The target is a DUF2383 domain-containing protein from Bacteria, and the binder is a 72-residue minibinder.

Target sequence: MKYEKIISDKLNELLIKNYDAEKGYINAMKEVDNANVKKFFKKRAEERSRFARQLRTEILTYGELPEDSGSIKGTLHRNWMTLKSTFSTNSEETILNEALRGEKASLEEYNELLSNNNFPSRLIEMLREQRNAIEAAINSVKIYEEVVS

Starting binder: DDIIMELILEPVDVFAKYGVKGKSAEELIKEYIAVLKELRKAQKEGKSKEEIDKLANKAYALLRKFAAENSQ

This is the structural model for those sequences.
């Protein structure tokens, strides 16, 4: 298997998860009443959309086809919120904790990719930027837990 | 009430831009959390609006300091 195909397959897996994260945050922002939490979720959705666009560009650079945001590969990403399982009886604190769990899973995925692959420097820098943003979101929710709880 | 949530969630753009790792960043984040804990305690104790605003401004000043130190 060609080097570019191997990289692109891994990036496509990450791309799908960023689409799922974006959708999860869009759904979550519709279900909370607090304006600051809505703003946070909106920013997170926009950031995940930006990550997806960056990943699509990299995949195209390798001569491969990026996955469509509407594409389903037969496995749902269990780590991201769904509208109904998260919101029917849950507080904003619970919803933020589900976001934390999803972001931690993403952080692990980014760290594994960065640790276990011989990527070009440009791709490493892009993935590190995306990982840093995910880590920032994790710290914001942890600050909530330390201050509120 | 809303000021605590605003301050908890406000740093995300700053942390994303400049990162949360490194000795300087970790120290400032620790100070930020300590100020927010003090602010919440002051709210629970029914402190005056002036005391609450002073602590909130201290938190915002730490974010501005973080951004300034990491943009140069």
């Amino acid at each position: 298997m060609k080097y570019e195909k191997i990289i692109s397959d891994k990036l496509n897996e990450l791309l799908i998860k960023n689409y799922d994260a974006e959708k999860g945050y869009i759904n979550a922002m519709k279900e909370v009443d607090n304006a600051n939490v809505k703003k946070f979720f909106k920013k997170r959705a926009e950031e995940r959309s930006r990550f997806a666009r960056q990943l699509r560009t990299e995949i195209l650079t390798y001569g491969e086809l990026p996955e469509d945001s509407g594409s389903i590969k037969g496995t749902l990403h269990r780590n991201w919120m769904t509208l109904k399982s998260t919101f029917s009886t849950n507080s904003e604190e619970t919803i933020l904790n589900e976001a934390l769990r999803g972001e931690k899973a993403s952080l692990e995925e980014y760290n594994e990719l960065l640790s276990n692959n011989n990527f070009p420097s440009r791709l490493i820098e892009m993935l590190r930027e995306q990982r840093n943003a995910i880590e920032a979101a994790i710290n914001s929710v942890k600050i909530y837990e330390e201050v509120v709880s | 009430d809303d000021i605590i949530m605003e301050l908890i969630l406000e740093p995300v753009d700053v942390f994303a831009k400049y990162g949360v790792k490194g000795k300087s960043a970790e120290e400032l984040i620790k100070e930020y959390i300590a100020v927010l804990k003090e602010l919440r305690k002051a709210q629970k104790e029914g402190k005056s609006k002036e005391e609450i605003d002073k602590l909130a401004n201290k938190a915002y000043a730490l974010l501005r300091k973080f951004a300034a130190e990491n943009s140069q």

Every structure and every outcome below is a model's computed view of the interface; nothing here was measured in a lab.

The first step was I33->Y. I33 sits on the binder's second helix, where it packed against the target's I143 and E146. On this binder, the substitution was predicted to bind the target more loosely, so the starting design remained the parent. The model did not settle on a trustworthy placement for Y33, so there are no new contacts to read. A likely reason is that tyrosine is bulkier than isoleucine and brings a polar hydroxyl to a spot that had held a compact greasy side chain.

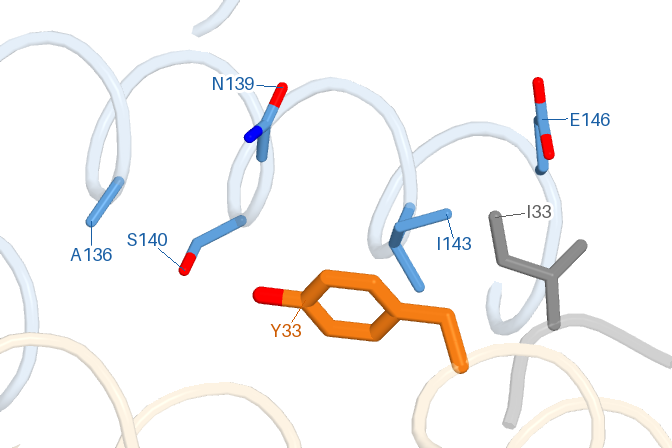
Binder position 33 with I33->Y, old side chain in gray and new one in orange, beside the target's A136, N139, S140, I143 and E146 in blue. Each close-up shows one of several predicted models, with close polar atoms joined by dashes; some don't hold up in repeat predictions, and the text doesn't count them.

The second step paired L9->M with L36->I. L9, on the binder's first helix, packed on the target's N36, V37 and F40; L36, on the second helix, packed on V147. If both changes were made, the binder was predicted to bind worse, and the parent stayed as it was. Neither new residue had a reliable modelled position. Both swaps keep the side chains hydrophobic, so polarity can't explain the loss. A change of shape may matter, but the pair doesn't show which substitution was responsible.

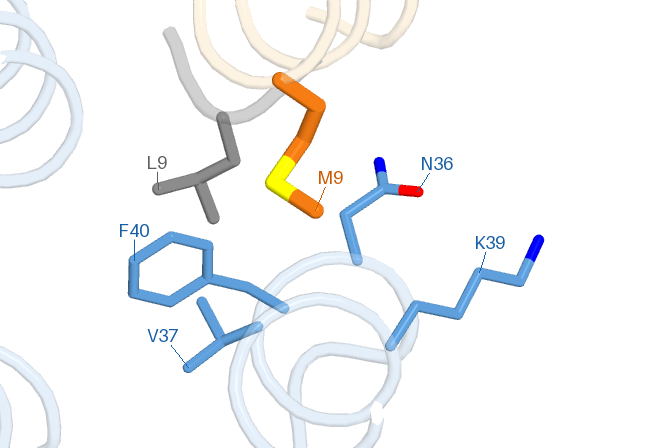
The L9->M substitution on the binder's first helix, with the target's N36, V37, K39 and F40.

Next came I33->F, at the position already tried with tyrosine. In the parent, I33 still rested on the target's I143 and E146. The outcome for predicted engagement of the target was essentially no change, and the parent was kept. The modelled pose shifted, however. F33 packed on A136, N139, S140 and I143, while L36 lost its contact with V147, K37 lost E146, and R40 lost one of its two hydrogen bonds to the target's backbone. The likely reading is that the larger aromatic ring gained contacts of its own at the expense of its neighbors'.

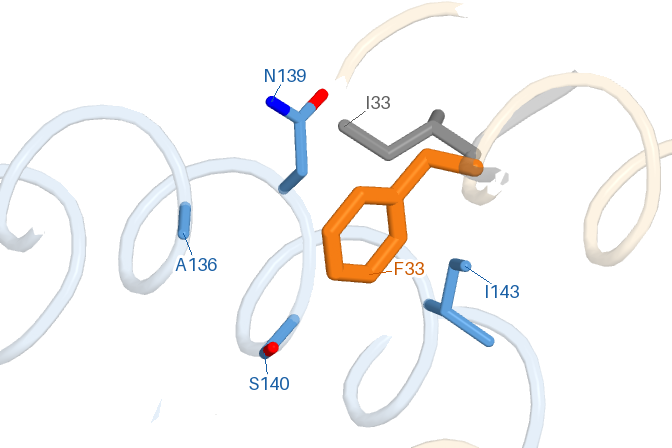
I33->F on the binder's second helix, with the old binder laid onto the new pose, near the target's A136, N139, S140 and I143.

The fourth step was L9->N. The leucine being replaced packed on the target's N36, V37 and F40 from the first helix. Placed in the parent, this substitution shifted predicted binding unfavorably, and it was not carried forward. No dependable contacts could be read for N9. Asparagine is polar, and it probably makes a poor substitute for leucine beside a phenylalanine and a valine.

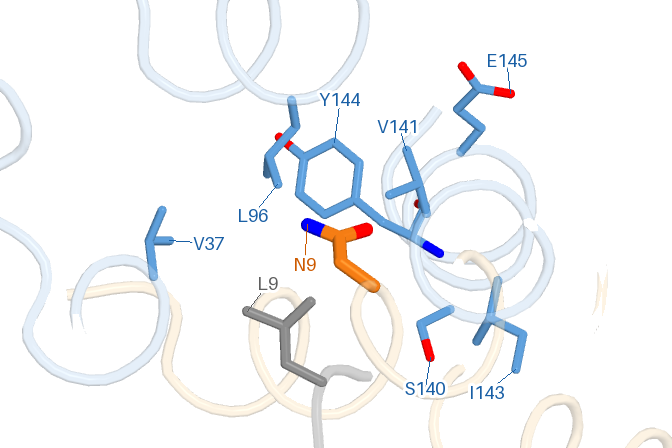
L9->N, with the variant laid onto the earlier design's pose, near the target's V37, L96, S140, V141, I143, Y144 and E145.

Then L36->R + R40->K changed two positions on the second helix. L36 packed on V147, while the side chain of R40 packed on V147 and V148 and hydrogen-bonded to the backbone of both. Next to the parent, this variant was predicted to bind the target far worse, and the parent held its place. The modelled positions of both new side chains were too uncertain to interpret. Putting a charge where leucine met valine is a plausible cause, but the lysine may have contributed too, and the pair can't separate them.

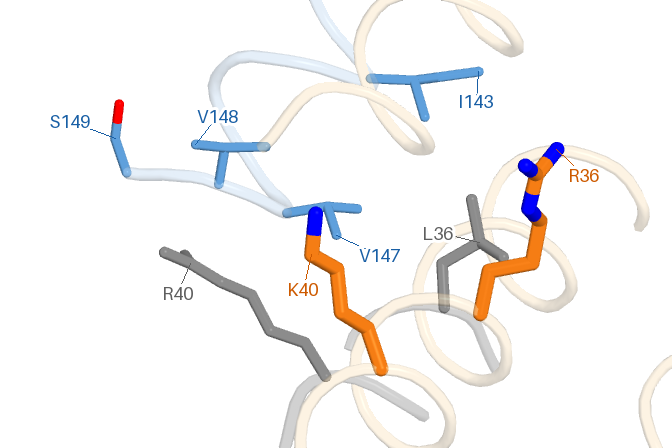
L36->R and R40->K, with the variant laid onto the earlier design's pose, near the target's I143, V147, V148 and S149.

The next step was E6->K + V12->E, both on the first helix. E6 made only faint contact with the target's N36, and V12 packed on F40. The effect on predicted binding was strongly favorable, and this double variant became the new parent. K6 still only grazed N36. E12, by contrast, packed on K43 and R44 and formed salt bridges with both, despite lying close to the like-charged E47. K37's contact with E146 was lost. The new salt bridges probably account for much of the gain, though the two substitutions were never tested apart.

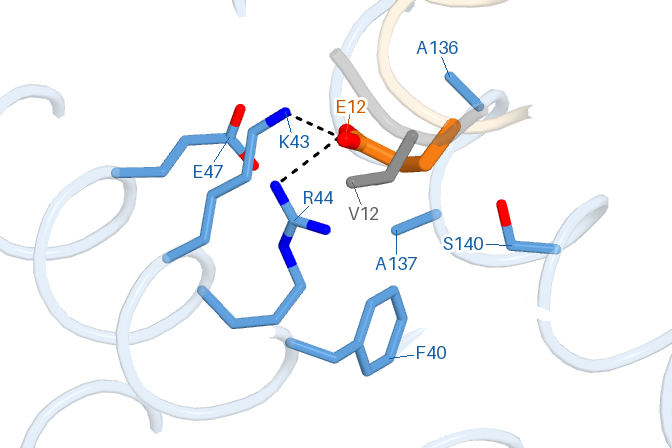
V12->E on the binder's first helix, with the target's F40, K43, R44, E47, A136, A137 and S140.

On that parent, the next step was L9->S + K21->L. L9 packed on N36 and F40, and K21, in the loop after the first helix, formed a salt bridge with the target's E135. This variant was predicted to bind the target much more loosely, and the parent was unchanged. The model gave no contacts worth trusting at either position. The pair removes a greasy side chain from one place and a positive charge from another; either loss could hurt, and the result doesn't divide the blame.

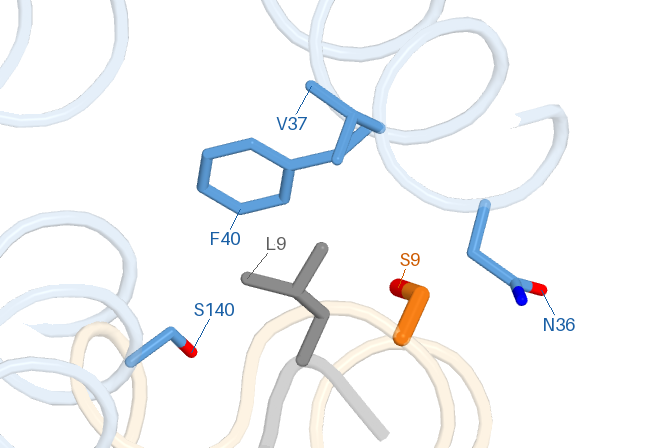
L9->S, with the variant laid onto the earlier design's pose, near the target's N36, V37, F40 and S140.

M5->F followed. M5, near the start of the first helix, packed on the target's N36, V37 and Y144. If this substitution was made, the binder was predicted to bind far worse, so M5 stayed in the parent. F5 still packed on N36 and Y144 but no longer on V37, and E12 lost its packing on K43. The rigid ring may have fitted this spot less well than the flexible methionine, though the modest change in contacts doesn't fully explain so large a drop.

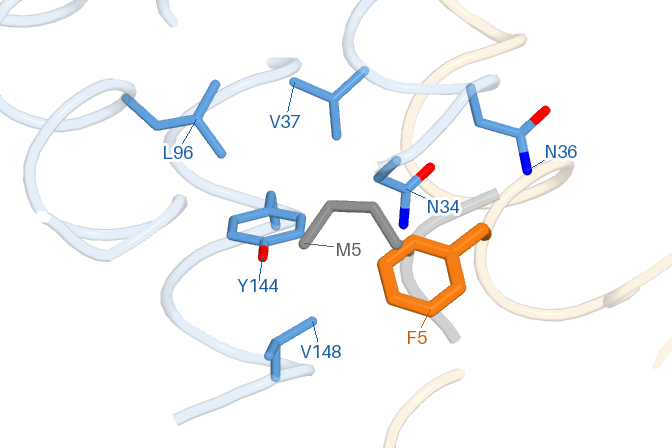
M5->F on the binder's first helix, with the target's N34, N36, V37, L96, Y144 and V148.

The next step combined I8->Y with K21->W. I8, on the first helix, packed on I143, Y144 and V147, and K21 held its salt bridge with E135. The outcome for predicted engagement of the target was a large loss, and the parent was retained. Neither aromatic residue was placed with confidence. Tyrosine may be too large for the space isoleucine filled, and tryptophan can't replace lysine's charge, but the two effects remain tangled.

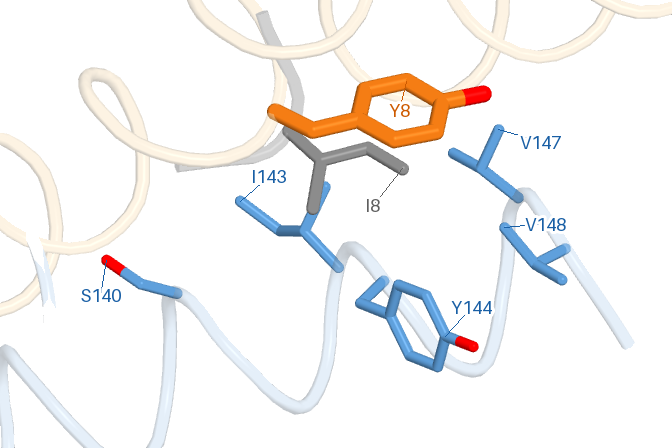
I8->Y, with the variant laid onto the earlier design's pose, near the target's S140, I143, Y144, V147 and V148.

I8->M then tested position 8 by itself. The isoleucine had the same three partners: I143, Y144 and V147. In the parent, this substitution shifted predicted binding strongly in the unfavorable direction, and I8 was kept. M8 had no reliable modelled contacts. Since methionine is also hydrophobic, greasiness alone seems not to be enough here; the compact, branched shape of isoleucine probably matters.

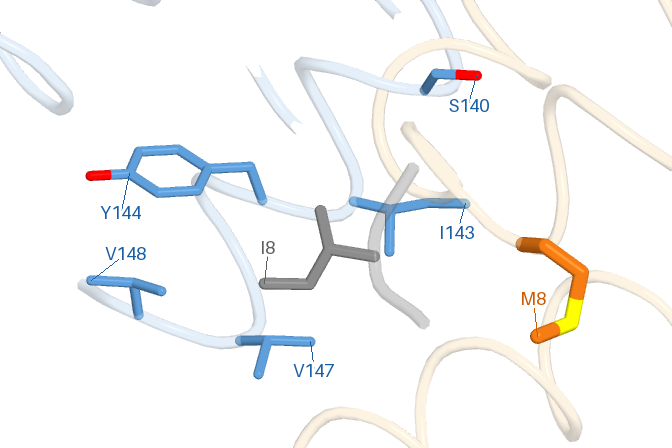
I8->M, with the variant laid onto the earlier design's pose, near the target's S140, I143, Y144, V147 and V148.

The next variant carried E12->I + K21->Y. E12 had its salt bridges with K43 and R44, and K21 had its own with E135. Next to the parent, the variant was predicted to bind the target worse, and the parent stood. I12 turned to F40, A136 and A137, while Y21 only grazed E135. K37 gained a contact with E146, but D13 lost its salt bridge with K43, and V20 lost its packing on E135 and N139. The loss of charge pairing is the likeliest common thread, with the share of each substitution unknown.

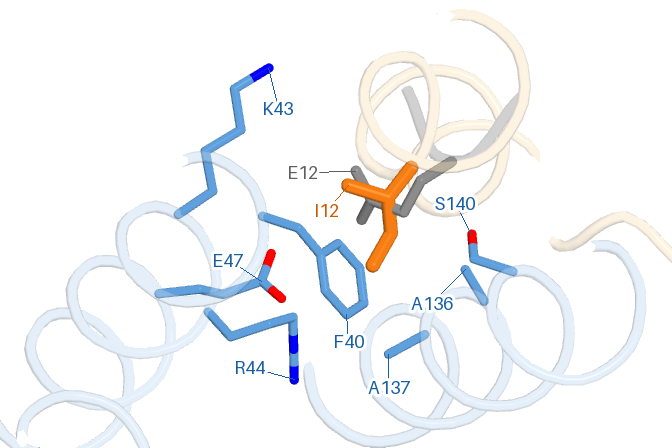
E12->I on the binder's first helix, with the target's F40, K43, R44, E47, A136, A137 and S140.

M5->Y returned to position 5, where the methionine packed on N36, V37 and Y144. Its effect on predicted binding was strongly unfavorable, and the parent kept its methionine. No firm pose emerged for Y5. As with phenylalanine in this same parent, a rigid aromatic ring may have been hard to accommodate.

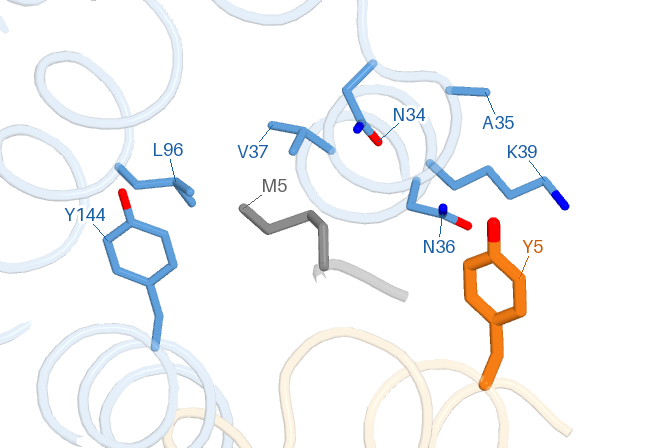
M5->Y, with the variant laid onto the earlier design's pose, near the target's N34, A35, N36, V37, K39, L96 and Y144.

The next step was M5->F + R40->K. M5 had the contacts just described, and R40 packed on V148 while its side chain hydrogen-bonded to the backbone of V147 and V148. The combination was predicted to bind the target far more loosely, and it was set aside. Neither new side chain could be placed reliably. M5->F had already fared badly alone in this parent, so the result says little about what the lysine added.

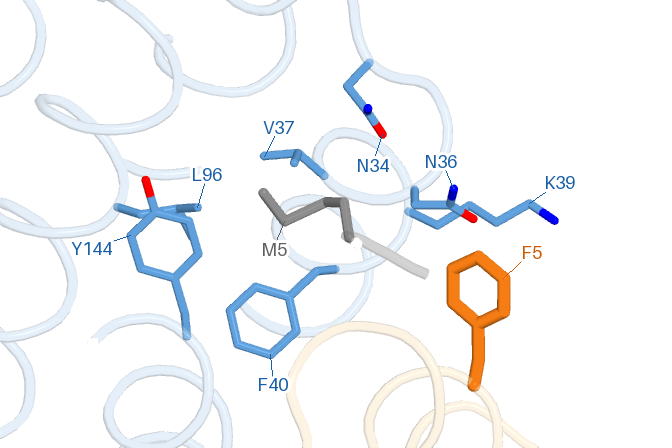
M5->F, with the variant laid onto the earlier design's pose, near the target's N34, N36, V37, K39, F40, L96 and Y144.

R40->Q tested the arginine's position alone. R40 still packed on V148 and hydrogen-bonded to the backbone of V147 and V148. If the substitution was made, the binder was predicted to bind far worse, and the arginine stayed. Q40's contacts could not be read with confidence. Glutamine is polar but shorter and uncharged, so it probably could not stand in for arginine's long reach.

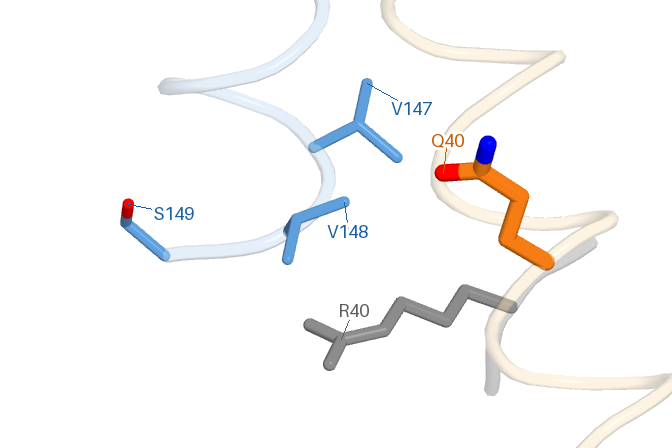
R40->Q, with the variant laid onto the earlier design's pose, near the target's V147, V148 and S149.

Next, I33->T returned to the second helix, where I33 packed on I143 and E146. The outcome for predicted engagement of the target was an improvement, and this variant became the new parent. T33 kept E146 but gave up I143. Elsewhere, D2 gained a salt bridge with K39, E12 a hydrogen bond to S140, and K37 packing on V147; I8 lost I143 and V147, and E12 lost its packing on K43. A smaller, more polar side chain probably suits the edge of E146, and the new polar contacts may have helped.

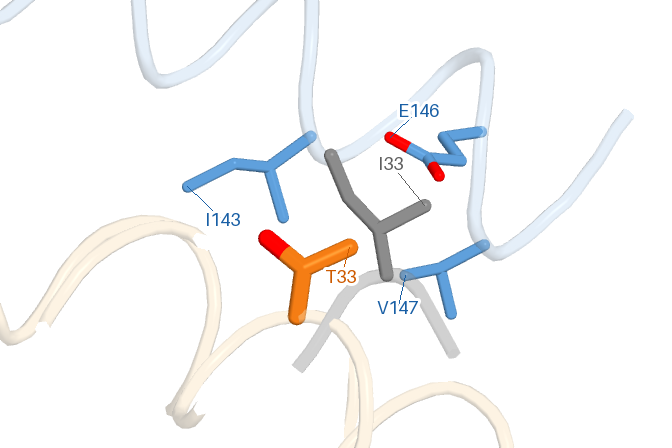
I33->T on the binder's second helix, with the target's I143, E146 and V147.

D2->N came next, at the start of the first helix, where D2 now formed a salt bridge with the target's K39. In the parent, this substitution shifted predicted binding strongly in the unfavorable direction, and D2 was retained. N2 had no dependable placement. Asparagine is close to aspartate in size but lacks its negative charge, so losing the attraction to K39 is the likely reason.

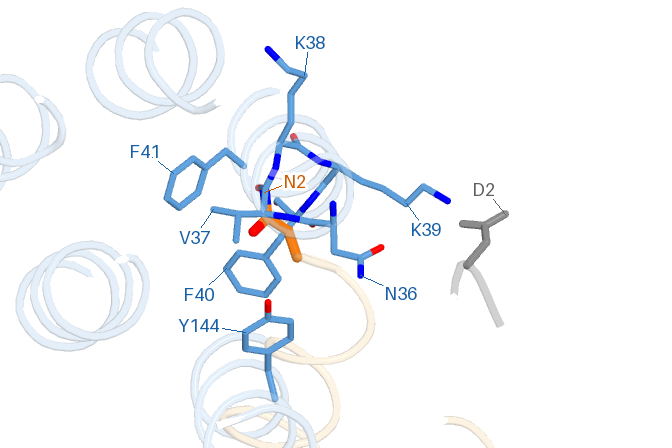
D2->N, with the variant laid onto the earlier design's pose, near the target's N36, V37, K38, K39, F40, F41 and Y144.

L9->M was then tried on its own. In this parent, L9 packed on F40. Next to the parent, the variant was predicted to bind the target better, and it was carried forward as the new parent. M9 kept F40 and added K43. Methionine's longer, flexible side chain probably let it reach both. The same substitution had been part of a losing pair in the starting design, so its partner, L36->I, or the different surroundings may have made the difference.

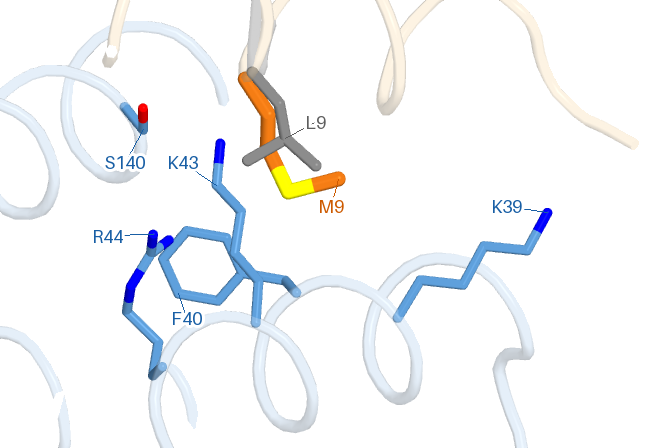
L9->M on the binder's first helix, with the target's K39, F40, K43, R44 and S140.

The next step was D2->K + L36->D. By now D2 made only slight contact with N36, its salt bridge with K39 no longer present, while L36 packed on V147. The effect on predicted binding was strongly unfavorable, and the parent remained. Neither position gave contacts that could be trusted. Aspartate is a poor match for a valine, and a lysine at position 2 would sit in a region that includes the target's K39; either could have contributed.

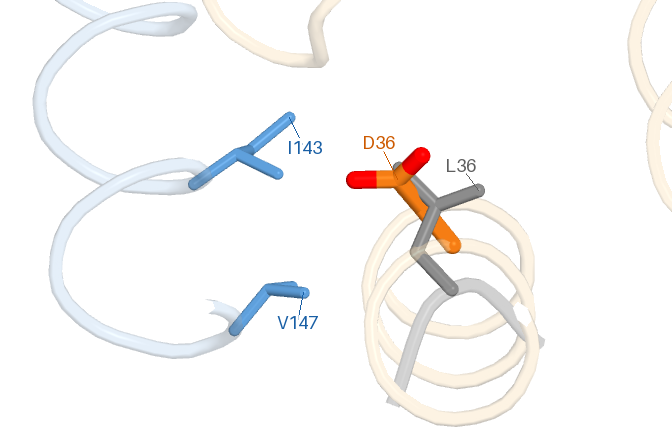
L36->D, with the variant laid onto the earlier design's pose, near the target's I143 and V147.

The following step was M5->F + P11->S, both on the first helix. M5 packed on N36, F40 and Y144, and P11 had no steady contact with the target. This variant was predicted to bind the target more tightly, and it replaced the parent. F5 packed on N36, K39 and F40, giving up Y144, while S11 still made no steady contact. E12 added packing on A137 and S140, and D13 regained its salt bridge with K43. Against that, I8 and A16 lost backbone hydrogen bonds to S140 and N132, and E12 lost its hydrogen bond to S140. The phenylalanine may now have benefited from sitting beside F40, but the pair leaves the role of P11->S open.

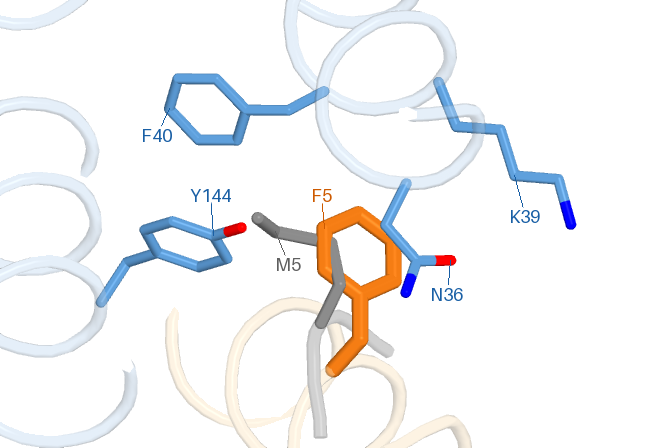
M5->F on the binder's first helix, with the target's N36, K39, F40 and Y144.

That was the last step, and its variant is the overall best. It was predicted to bind far better than the starting design, and it carries six substitutions: M5->F, E6->K, L9->M, P11->S, V12->E and I33->T.

Final binder: DDIIFKLIMESEDVFAKYGVKGKSAEELIKEYTAVLKELRKAQKEGKSKEEIDKLANKAYALLRKFAAENSQ

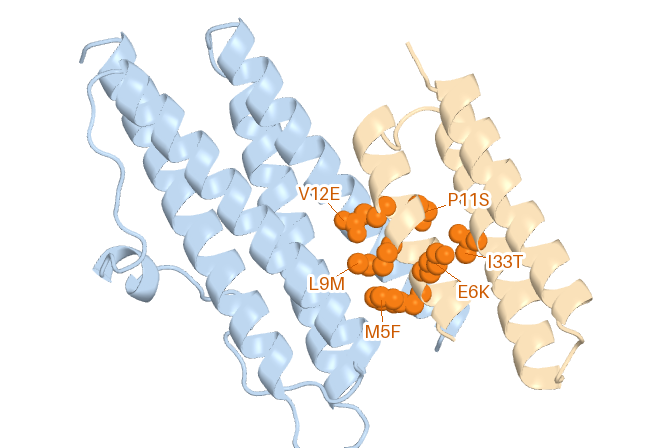
The whole final complex, with the target in pale blue, the binder in pale orange, and the side chains that differ from the start shown as orange spheres.

What does this target want from a binder? The predictions favor a first helix that combines greasy packing with well-placed negative charge. At binder positions 12 and 13, acids face the target's K43 and R44. Glutamate at 12 was in the variant with the largest gain, and isoleucine there was in a losing pair, though both came with other changes. Position 2 also favored aspartate over asparagine, even though its salt bridge with K39 came and went.

Position 8 favors isoleucine against I143 and Y144; even methionine was predicted to cost a great deal. Position 9 needs a hydrophobic side chain beside F40. Asparagine lost there, and methionine won only once the surroundings had changed. Position 5 depends on context as well: phenylalanine failed in one parent, then succeeded in a later one alongside P11->S.

On the second helix, position 33 favored threonine near E146, tolerated phenylalanine and disfavored tyrosine, although threonine was tested in a later parent than the other two. Leucine at 36, against V147, is best left alone: every variant that changed it lost, though always with a partner. Arginine at 40 looked hard to replace when glutamine was tried, yet it is not among the final design's listed contacts, so its role there is less certain. In the loop, lysine at 21 pairs with E135, and each variant that removed it lost, again always in company.

The main things to avoid, then, are polar residues facing F40, charges facing V147, and substitutions that discard a salt bridge. It also pays to retest a substitution after its surroundings change, since two that first appeared in losing variants ended up in the best predicted design.